# Binder notebook: a greasy cleft ringed with charge on a DUF4440 domain

## The site

The target is a DUF4440 domain-containing protein from Actinomycetes, and its site poses a mixed chemical problem. Greasy side chains line a cleft, but acidic and basic residues sit among them, and tryptophans and a flexible-looking loop border it. A binder has to fill the cleft without leaving those charges unanswered. The starting binder is a small helical protein of 91 residues.

Target sequence: MSEPEARAEVERQHRVLEGWLSGSLPRTAFGEFADAHEPEFTLVGADGVVLGREELLAAVERGYGAAPDLRIAVSEVRLVAEAGPVLVVTFLERHEGAGGRARRATAVLVRAPGGGLRWRHLQETWVAGQRWNTA

Starting binder sequence: MKKEEKEALKEIKKALKKIKKLLKKYKKYFKENGGKPPPEGGLTEEEVERLEKRYDKLKRKFDNGELRNGNYIVMEYELDSIYSILSELSQ

The cleft is lined by the target's L17, L21, L43, L56 and V60, with E93, E124 and R103 close by. R101, R131 and W132 form one rim, and the loop from A66 to L70 forms another. The binder's helix 3 lies over the cleft, with helices 1 and 2 towards the rims. Structures and outcomes alike are computed, not measured, so these model predictions may not match what experiments would show. Every swap below is in the binder.

## Helix 3 over the cleft

The first mutant carried four swaps: K to E at position 14, I to F at 73, E to Q at 76 and Y to R at 77. In the start, K14 on helix 1 lay against the target's W132 and N133. On helix 3, I73 touched L51, E76 paired with R103 but sat near the like-charged D47, and Y77 filled the space around L17, L21 and L70 and hydrogen-bonded to E93. Once these four swaps were introduced, the binder became a tighter binder by prediction, and all four were carried forward. F73 now reached L17, L43, L56 and V60, Q76 hydrogen-bonded to D47, and R77 formed salt bridges with E93 and E124. Answering two acids with one arginine probably helped, but the swaps came together and cannot be credited singly.

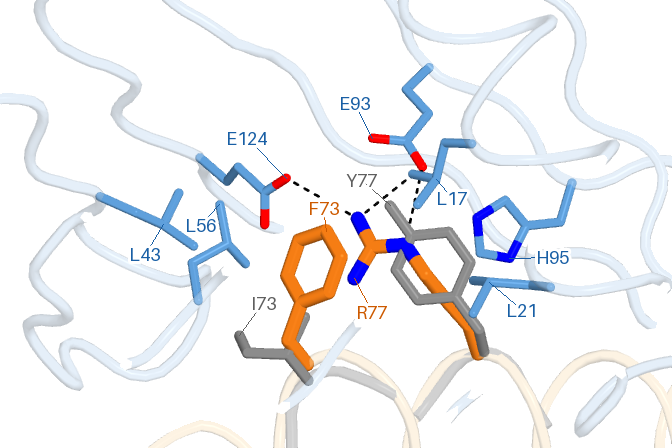
Y77R and I73F in the first mutant, old side chains gray, new ones orange and target residues blue, including L17, L43, E93 and E124. Dashes in these pictures mark polar contacts in a single prediction; a bond that most other predictions lack is treated as absent in the text.

The next mutant combined E to K at position 5, E to K at 11, R to A at 77 and S to Y at 81. In the incumbent, E5 only grazed the target's V49, E11 paired with R101, R77 held E93 and E124, and S81 hydrogen-bonded to the backbone of L70. The complex formed by the target and this mutant was likely much looser than with the incumbent, which stayed. The model gave no trustworthy placement, so there are no new contacts to read. Losing charge partners at 11 and 77 is a plausible cause, though not a separable one.

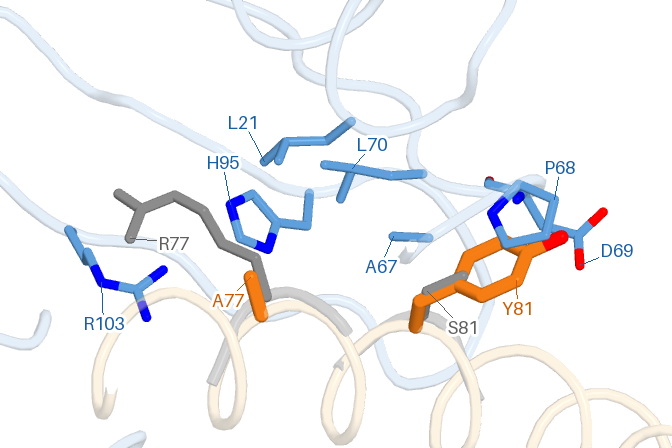
R77A and S81Y laid onto the earlier design's pose, with target residues including L21, L70, H95 and R103.

Two helix 3 swaps followed: Y to F at position 72 and Q to E at 76. Y72 rested on the target's V49, while Q76 hydrogen-bonded to D47 and lay against W126. Under this pair, binding to the target was predicted to be essentially unaffected, and the incumbent stayed. F72 kept its place on V49. E76 regained a salt bridge with R103 but again faced D47, so a gain and a cost in charge may have roughly cancelled.

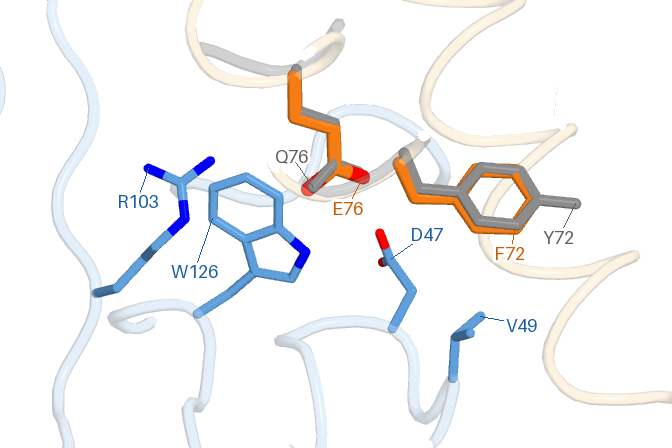
Q76E and Y72F beside the target's D47, V49, R103 and W126.

## Helix 1 at W132, and the loop from A66 to L70

One swap came next, K to E at position 18. K18, on helix 1, lay against the target's W132. Once E18 was introduced, the binder became a weaker binder by prediction, so K18 stayed. E18 still rested on W132, while the neighbouring E11 lost its packing on R131. These contacts do not clearly explain the drop.

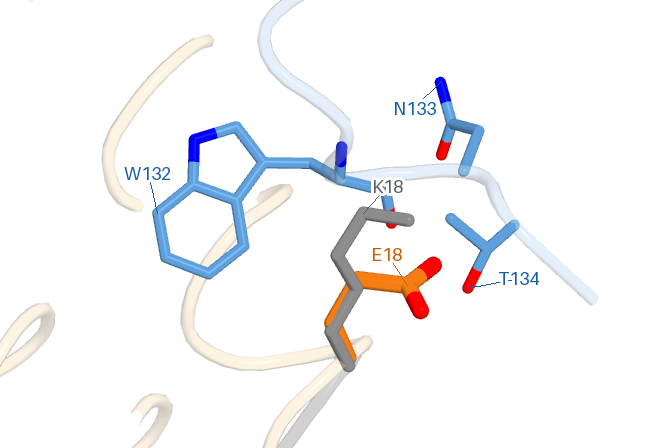
K18E near the target's W132, N133 and T134.

The same K to E swap at position 18 then appeared with R to H at position 54. R54, on helix 2, packed on the target's P68 and formed a salt bridge with D69. The complex formed by the target and the binder bearing both swaps was likely far looser than with the incumbent, which was kept. No reliable pose emerged, so the fate of H54 at the loop, and the cause of the fall, remained open.

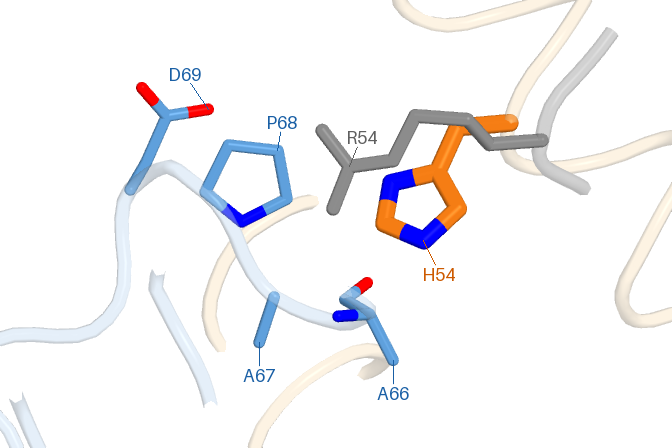
R54H laid onto the earlier design's pose, near the target's A66, A67, P68 and D69.

K to E at position 18 returned once more, now with I to P at position 85. K18 still lay on the target's W132, and I85, on helix 3, packed against D69. Under this pair, binding to the target was predicted to be better, and E18 and P85 were both carried forward. E18 kept its contact with W132. P85 had no lasting contact of its own, but the binder's R50 now formed a salt bridge with D69, perhaps a more fitting partner for an acid than isoleucine. Since E18 alone had been predicted to weaken binding, the gain depended on P85 being present; P85 alone was not examined.

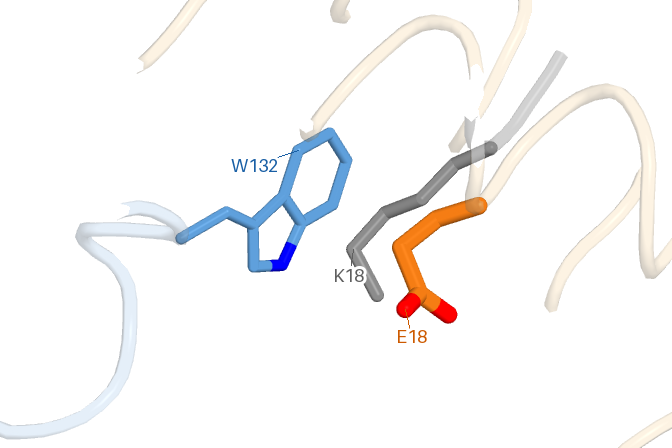
K18E beside the target's W132.

The next mutant had R to F at position 54. R54 still packed on P68 and paired with D69. Once F54 was introduced, the binder became a weaker binder by prediction, and R54 stayed. F54 lay on A67 and P68, but a phenylalanine side chain offers no polar partner to this loop, which may be why its packing did not compensate.

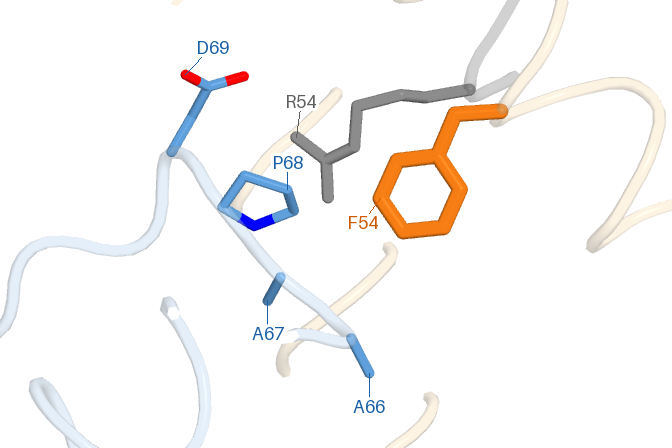
R54F near the target's A66, A67, P68 and D69.

## The rim from R101 to W132, and its neighbours

R to K at position 50 was paired with Y to F at position 83. R50, on helix 2, held the target's D69 in a salt bridge, and Y83, on helix 3, packed on R101 and W132. The complex formed by the target and this double mutant was likely much looser than with the incumbent, which stayed. K50 kept the positive charge but found no steady partner, and F83 kept W132 while losing R101. The lost salt bridge is a reasonable suspect, but the two swaps were not separated.

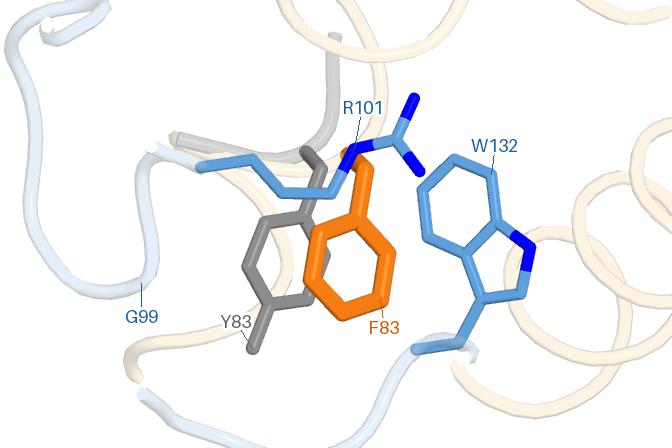
Y83F beside the target's G99, R101 and W132.

E to V at position 11 was tested alone. E11, on helix 1, formed a salt bridge with the target's R101 and packed on W126. Under V11, binding to the target was predicted to be worse, and E11 stayed. V11 touched D47, W132 and T134, but an uncharged side chain cannot replace an acid's pairing with arginine, the likeliest reason for the loss.

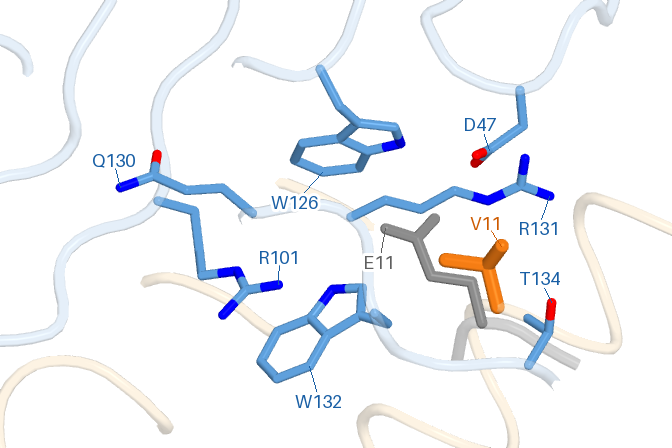
E11V among target residues including D47, R101, W126, R131 and W132.

Another single swap was E to A at position 78. E78, on helix 3, packed against the target's A66. Once A78 was introduced, the binder became a weaker binder by prediction, so E78 stayed. The new side chain made only fleeting contact with A66 and A67. Alanine is probably too short to cover this patch.

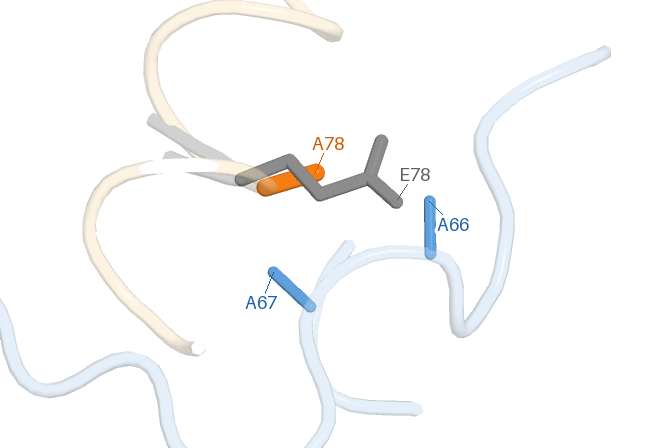
E78A beside the target's A66 and A67.

At position 18, E to Y brought an aromatic ring to the residue facing the target's W132, where E18 already packed. The complex formed by the target and the binder bearing Y18 was likely looser than with the incumbent, and E18 stayed. Y18 also lay on W132, so that contact alone does not account for the result.

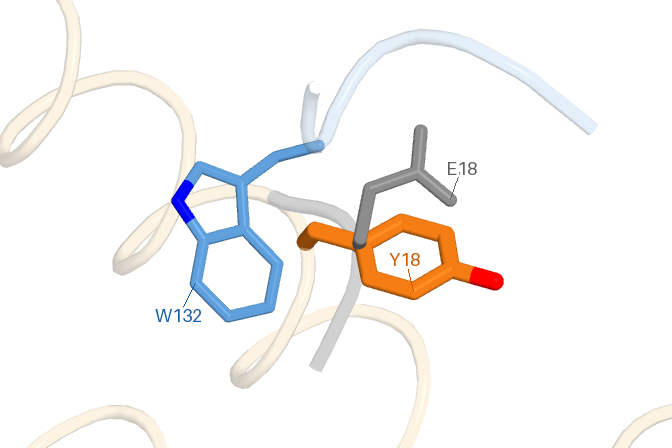
E18Y beside the target's W132.

## The loop and the cleft together

R to H at position 54 now appeared by itself, with E18 and P85 already in the incumbent. R54 was still packed on the target's P68 and paired with D69. Under H54, binding to the target was predicted to be better, and the swap was carried forward. The H54 side chain hydrogen-bonded to the backbone of A66, while R50 continued to serve D69. That new polar contact may matter, though H54 had accompanied a large predicted loss before P85 was present, so its benefit may depend on its surroundings.

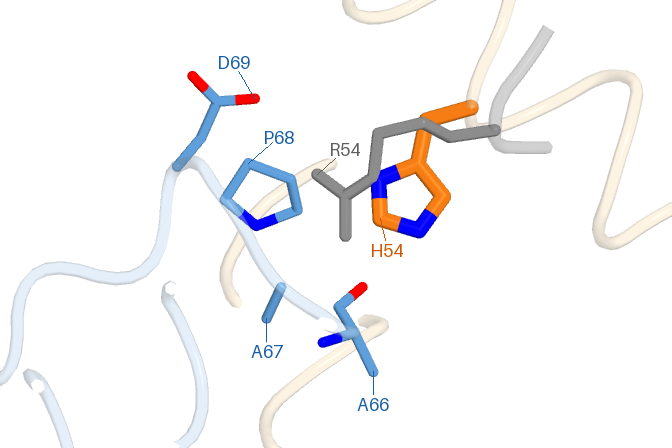
R54H near the target's A66, A67, P68 and D69.

A four-swap mutant followed: E to A at position 14, E to K at 18, L to D at 51 and R to L at 77. E14 merely brushed the target's W132, E18 packed on it, L51 on helix 2 lay against D69, and R77 bridged to E93 and E124. Once these swaps were introduced, the binder became a far weaker binder by prediction, and none was kept. The model offered no dependable pose. Bringing D51 towards D69 and removing R77's charge are both plausible faults, but they cannot be told apart here.

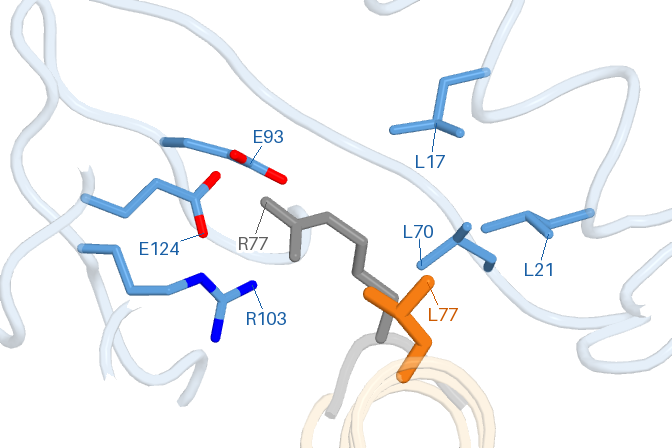
R77L laid onto the earlier design's pose, with target residues including L17, L21, E93 and E124.

The next mutant combined E to K at position 14, H to M at 54, R to Y at 77 and E to R at 88. E14 and E88 made only marginal contact, with W132 and with the target's G97 to G99 respectively. H54 hydrogen-bonded to the backbone of A66, and R77 held E93 and E124. The complex formed by the target and this mutant was likely far looser than with the incumbent, which stayed. K14 packed on W132 and N133, M54 packed on P68, and R88 scarcely met A98. Y77 filled the greasy space and hydrogen-bonded to E93 and R103, but this did not replace both salt bridges, a possible reason among several.

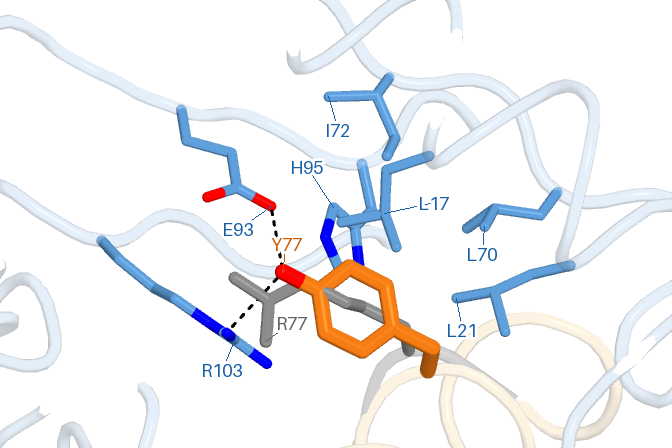
R77Y among target residues including L17, L21, E93 and R103.

On helix 1, K to M at position 10 came with E to L at position 18. K10 had no steady contact, and E18 lay on the target's W132. Under this pair, binding to the target was predicted to be worse, and the incumbent stayed. M10 remained without a steady partner and L18 still packed on W132, so the contacts leave the loss unexplained.

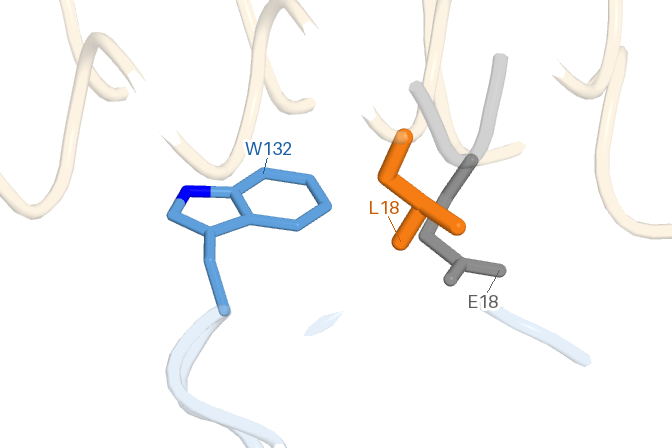
E18L beside the target's W132.

Four helix 3 swaps then arrived together: R to Y at position 77, E to L at 78, S to T at 84 and P to L at 85. R77 held the target's E93 and E124, E78 covered A66 and A67, and S84 and P85 packed on H95. Once they were introduced, the binder became a far weaker binder by prediction, and the incumbent stayed. Y77 hydrogen-bonded to E93, L78 hardly met the alanines, T84 hydrogen-bonded to the backbone of E96, and L85 lost steady contact. The whole pose also shifted, breaking the salt bridge between R50 and D69. That disruption may have contributed, but no single swap can be blamed.

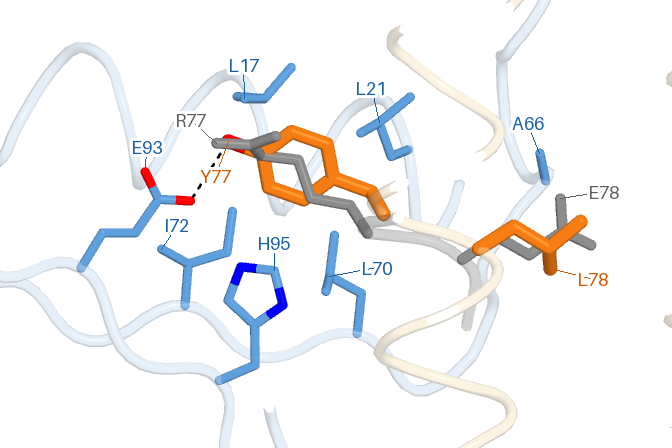
R77Y and E78L near target residues including L17, L21, A66 and E93.

## Helix 3 and its polar partners

Q to Y at position 76 was tested alone. Q76 packed on the target's W126 and hydrogen-bonded to W132. The complex formed by the target and the binder bearing Y76 was likely little different from the incumbent, which stayed. Y76 hydrogen-bonded to D47 and still lay on W126. Exchanging one polar contact for another, with the aromatic neighbour retained, fits the flat result.

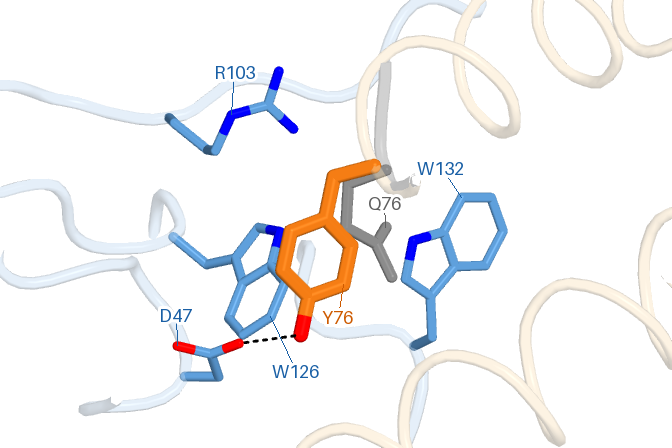
Q76Y beside the target's D47, R103, W126 and W132.

R to L at position 77 now stood alone. R77 packed on the target's L21 and L70 and formed salt bridges with E93 and E124, despite R103 nearby. Under L77, binding to the target was predicted to be much worse, and R77 stayed. L77 packed on L21, L70 and H95 but left both acids without their arginine partner. Here the large loss belongs to this one swap, and the missing charge is its likeliest cause.

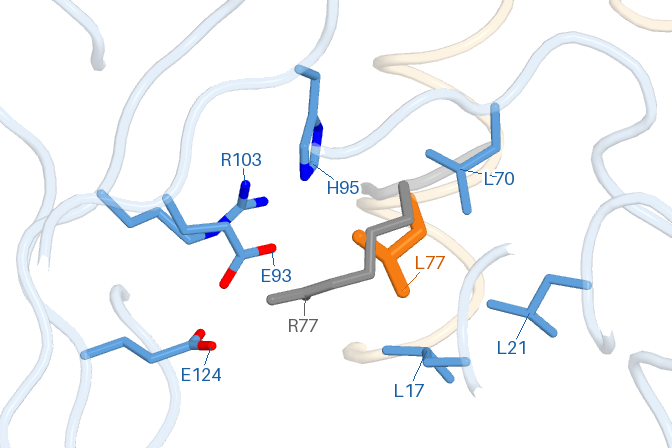
R77L among target residues including L21, L70, E93 and E124.

Another mutant joined E to F at position 11, R to G at 50, D to H at 80 and S to I at 81. E11 paired with the target's R131, R50 with D69 and D80 with R103, while S81 packed on D69 and L70. Once these swaps were introduced, the binder became a far weaker binder by prediction, and the incumbent stayed. No confident placement was available. Three charged partners were removed or altered at once, a plausible but undivided cause.

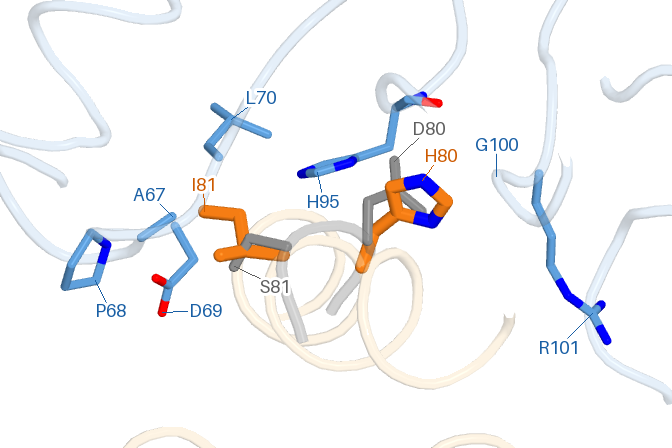
S81I and D80H laid onto the earlier design's pose, near target residues including D69, L70, H95 and R101.

## The final design

The overall best was the incumbent set by R to H at position 54. It carries E14, E18, H54, F73, Q76, R77 and P85, and was predicted to bind far better than the start.

Final binder sequence: MKKEEKEALKEIKEALKEIKKLLKKYKKYFKENGGKPPPEGGLTEEEVERLEKHYDKLKRKFDNGELRNGNYFVMQRELDSIYSPLSELSQ

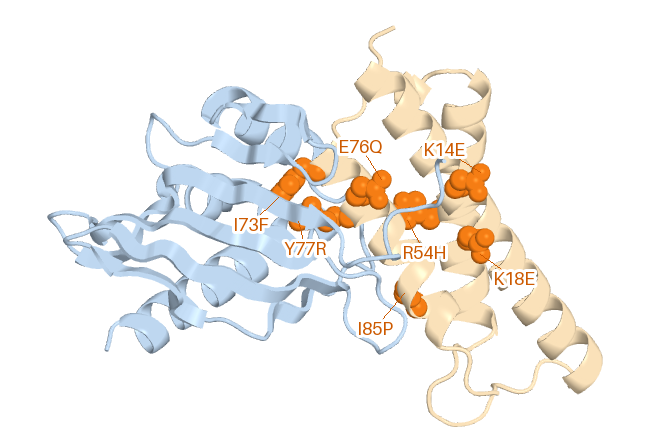
The whole final complex, target pale blue and binder pale orange, with side chains that differ from the start as orange spheres.

## What this target wants from a binder

The predictions favor a helix 3 that meets both sides of the cleft's chemistry. Position 77 carries the clearest lesson: a positive arginine between E93 and E124, not a side chain that is merely greasy. Leucine there was costly on its own; tyrosine fared badly only in company. A large aromatic at 73 appears to suit L17, L43, L56 and V60, though F73 was never isolated. Position 76 is forgiving, since Q and Y scored alike in prediction, as did E alongside F72.

Around the rims, the predictions favor an acid at 11 facing R101 and R131, and a side chain longer than alanine at 78 over A66. An arginine at 50 seems to suit D69, although its replacements always came with other swaps. Position 54 favors a polar side chain that can bond with the loop, but histidine's benefit was seen only with P85 in place. At 18, E paid off only alongside P85, and contact with W132 did not predict success.

What to avoid, on these predictions, is trading a paired charge for greasy packing, or judging a swap by its contact alone.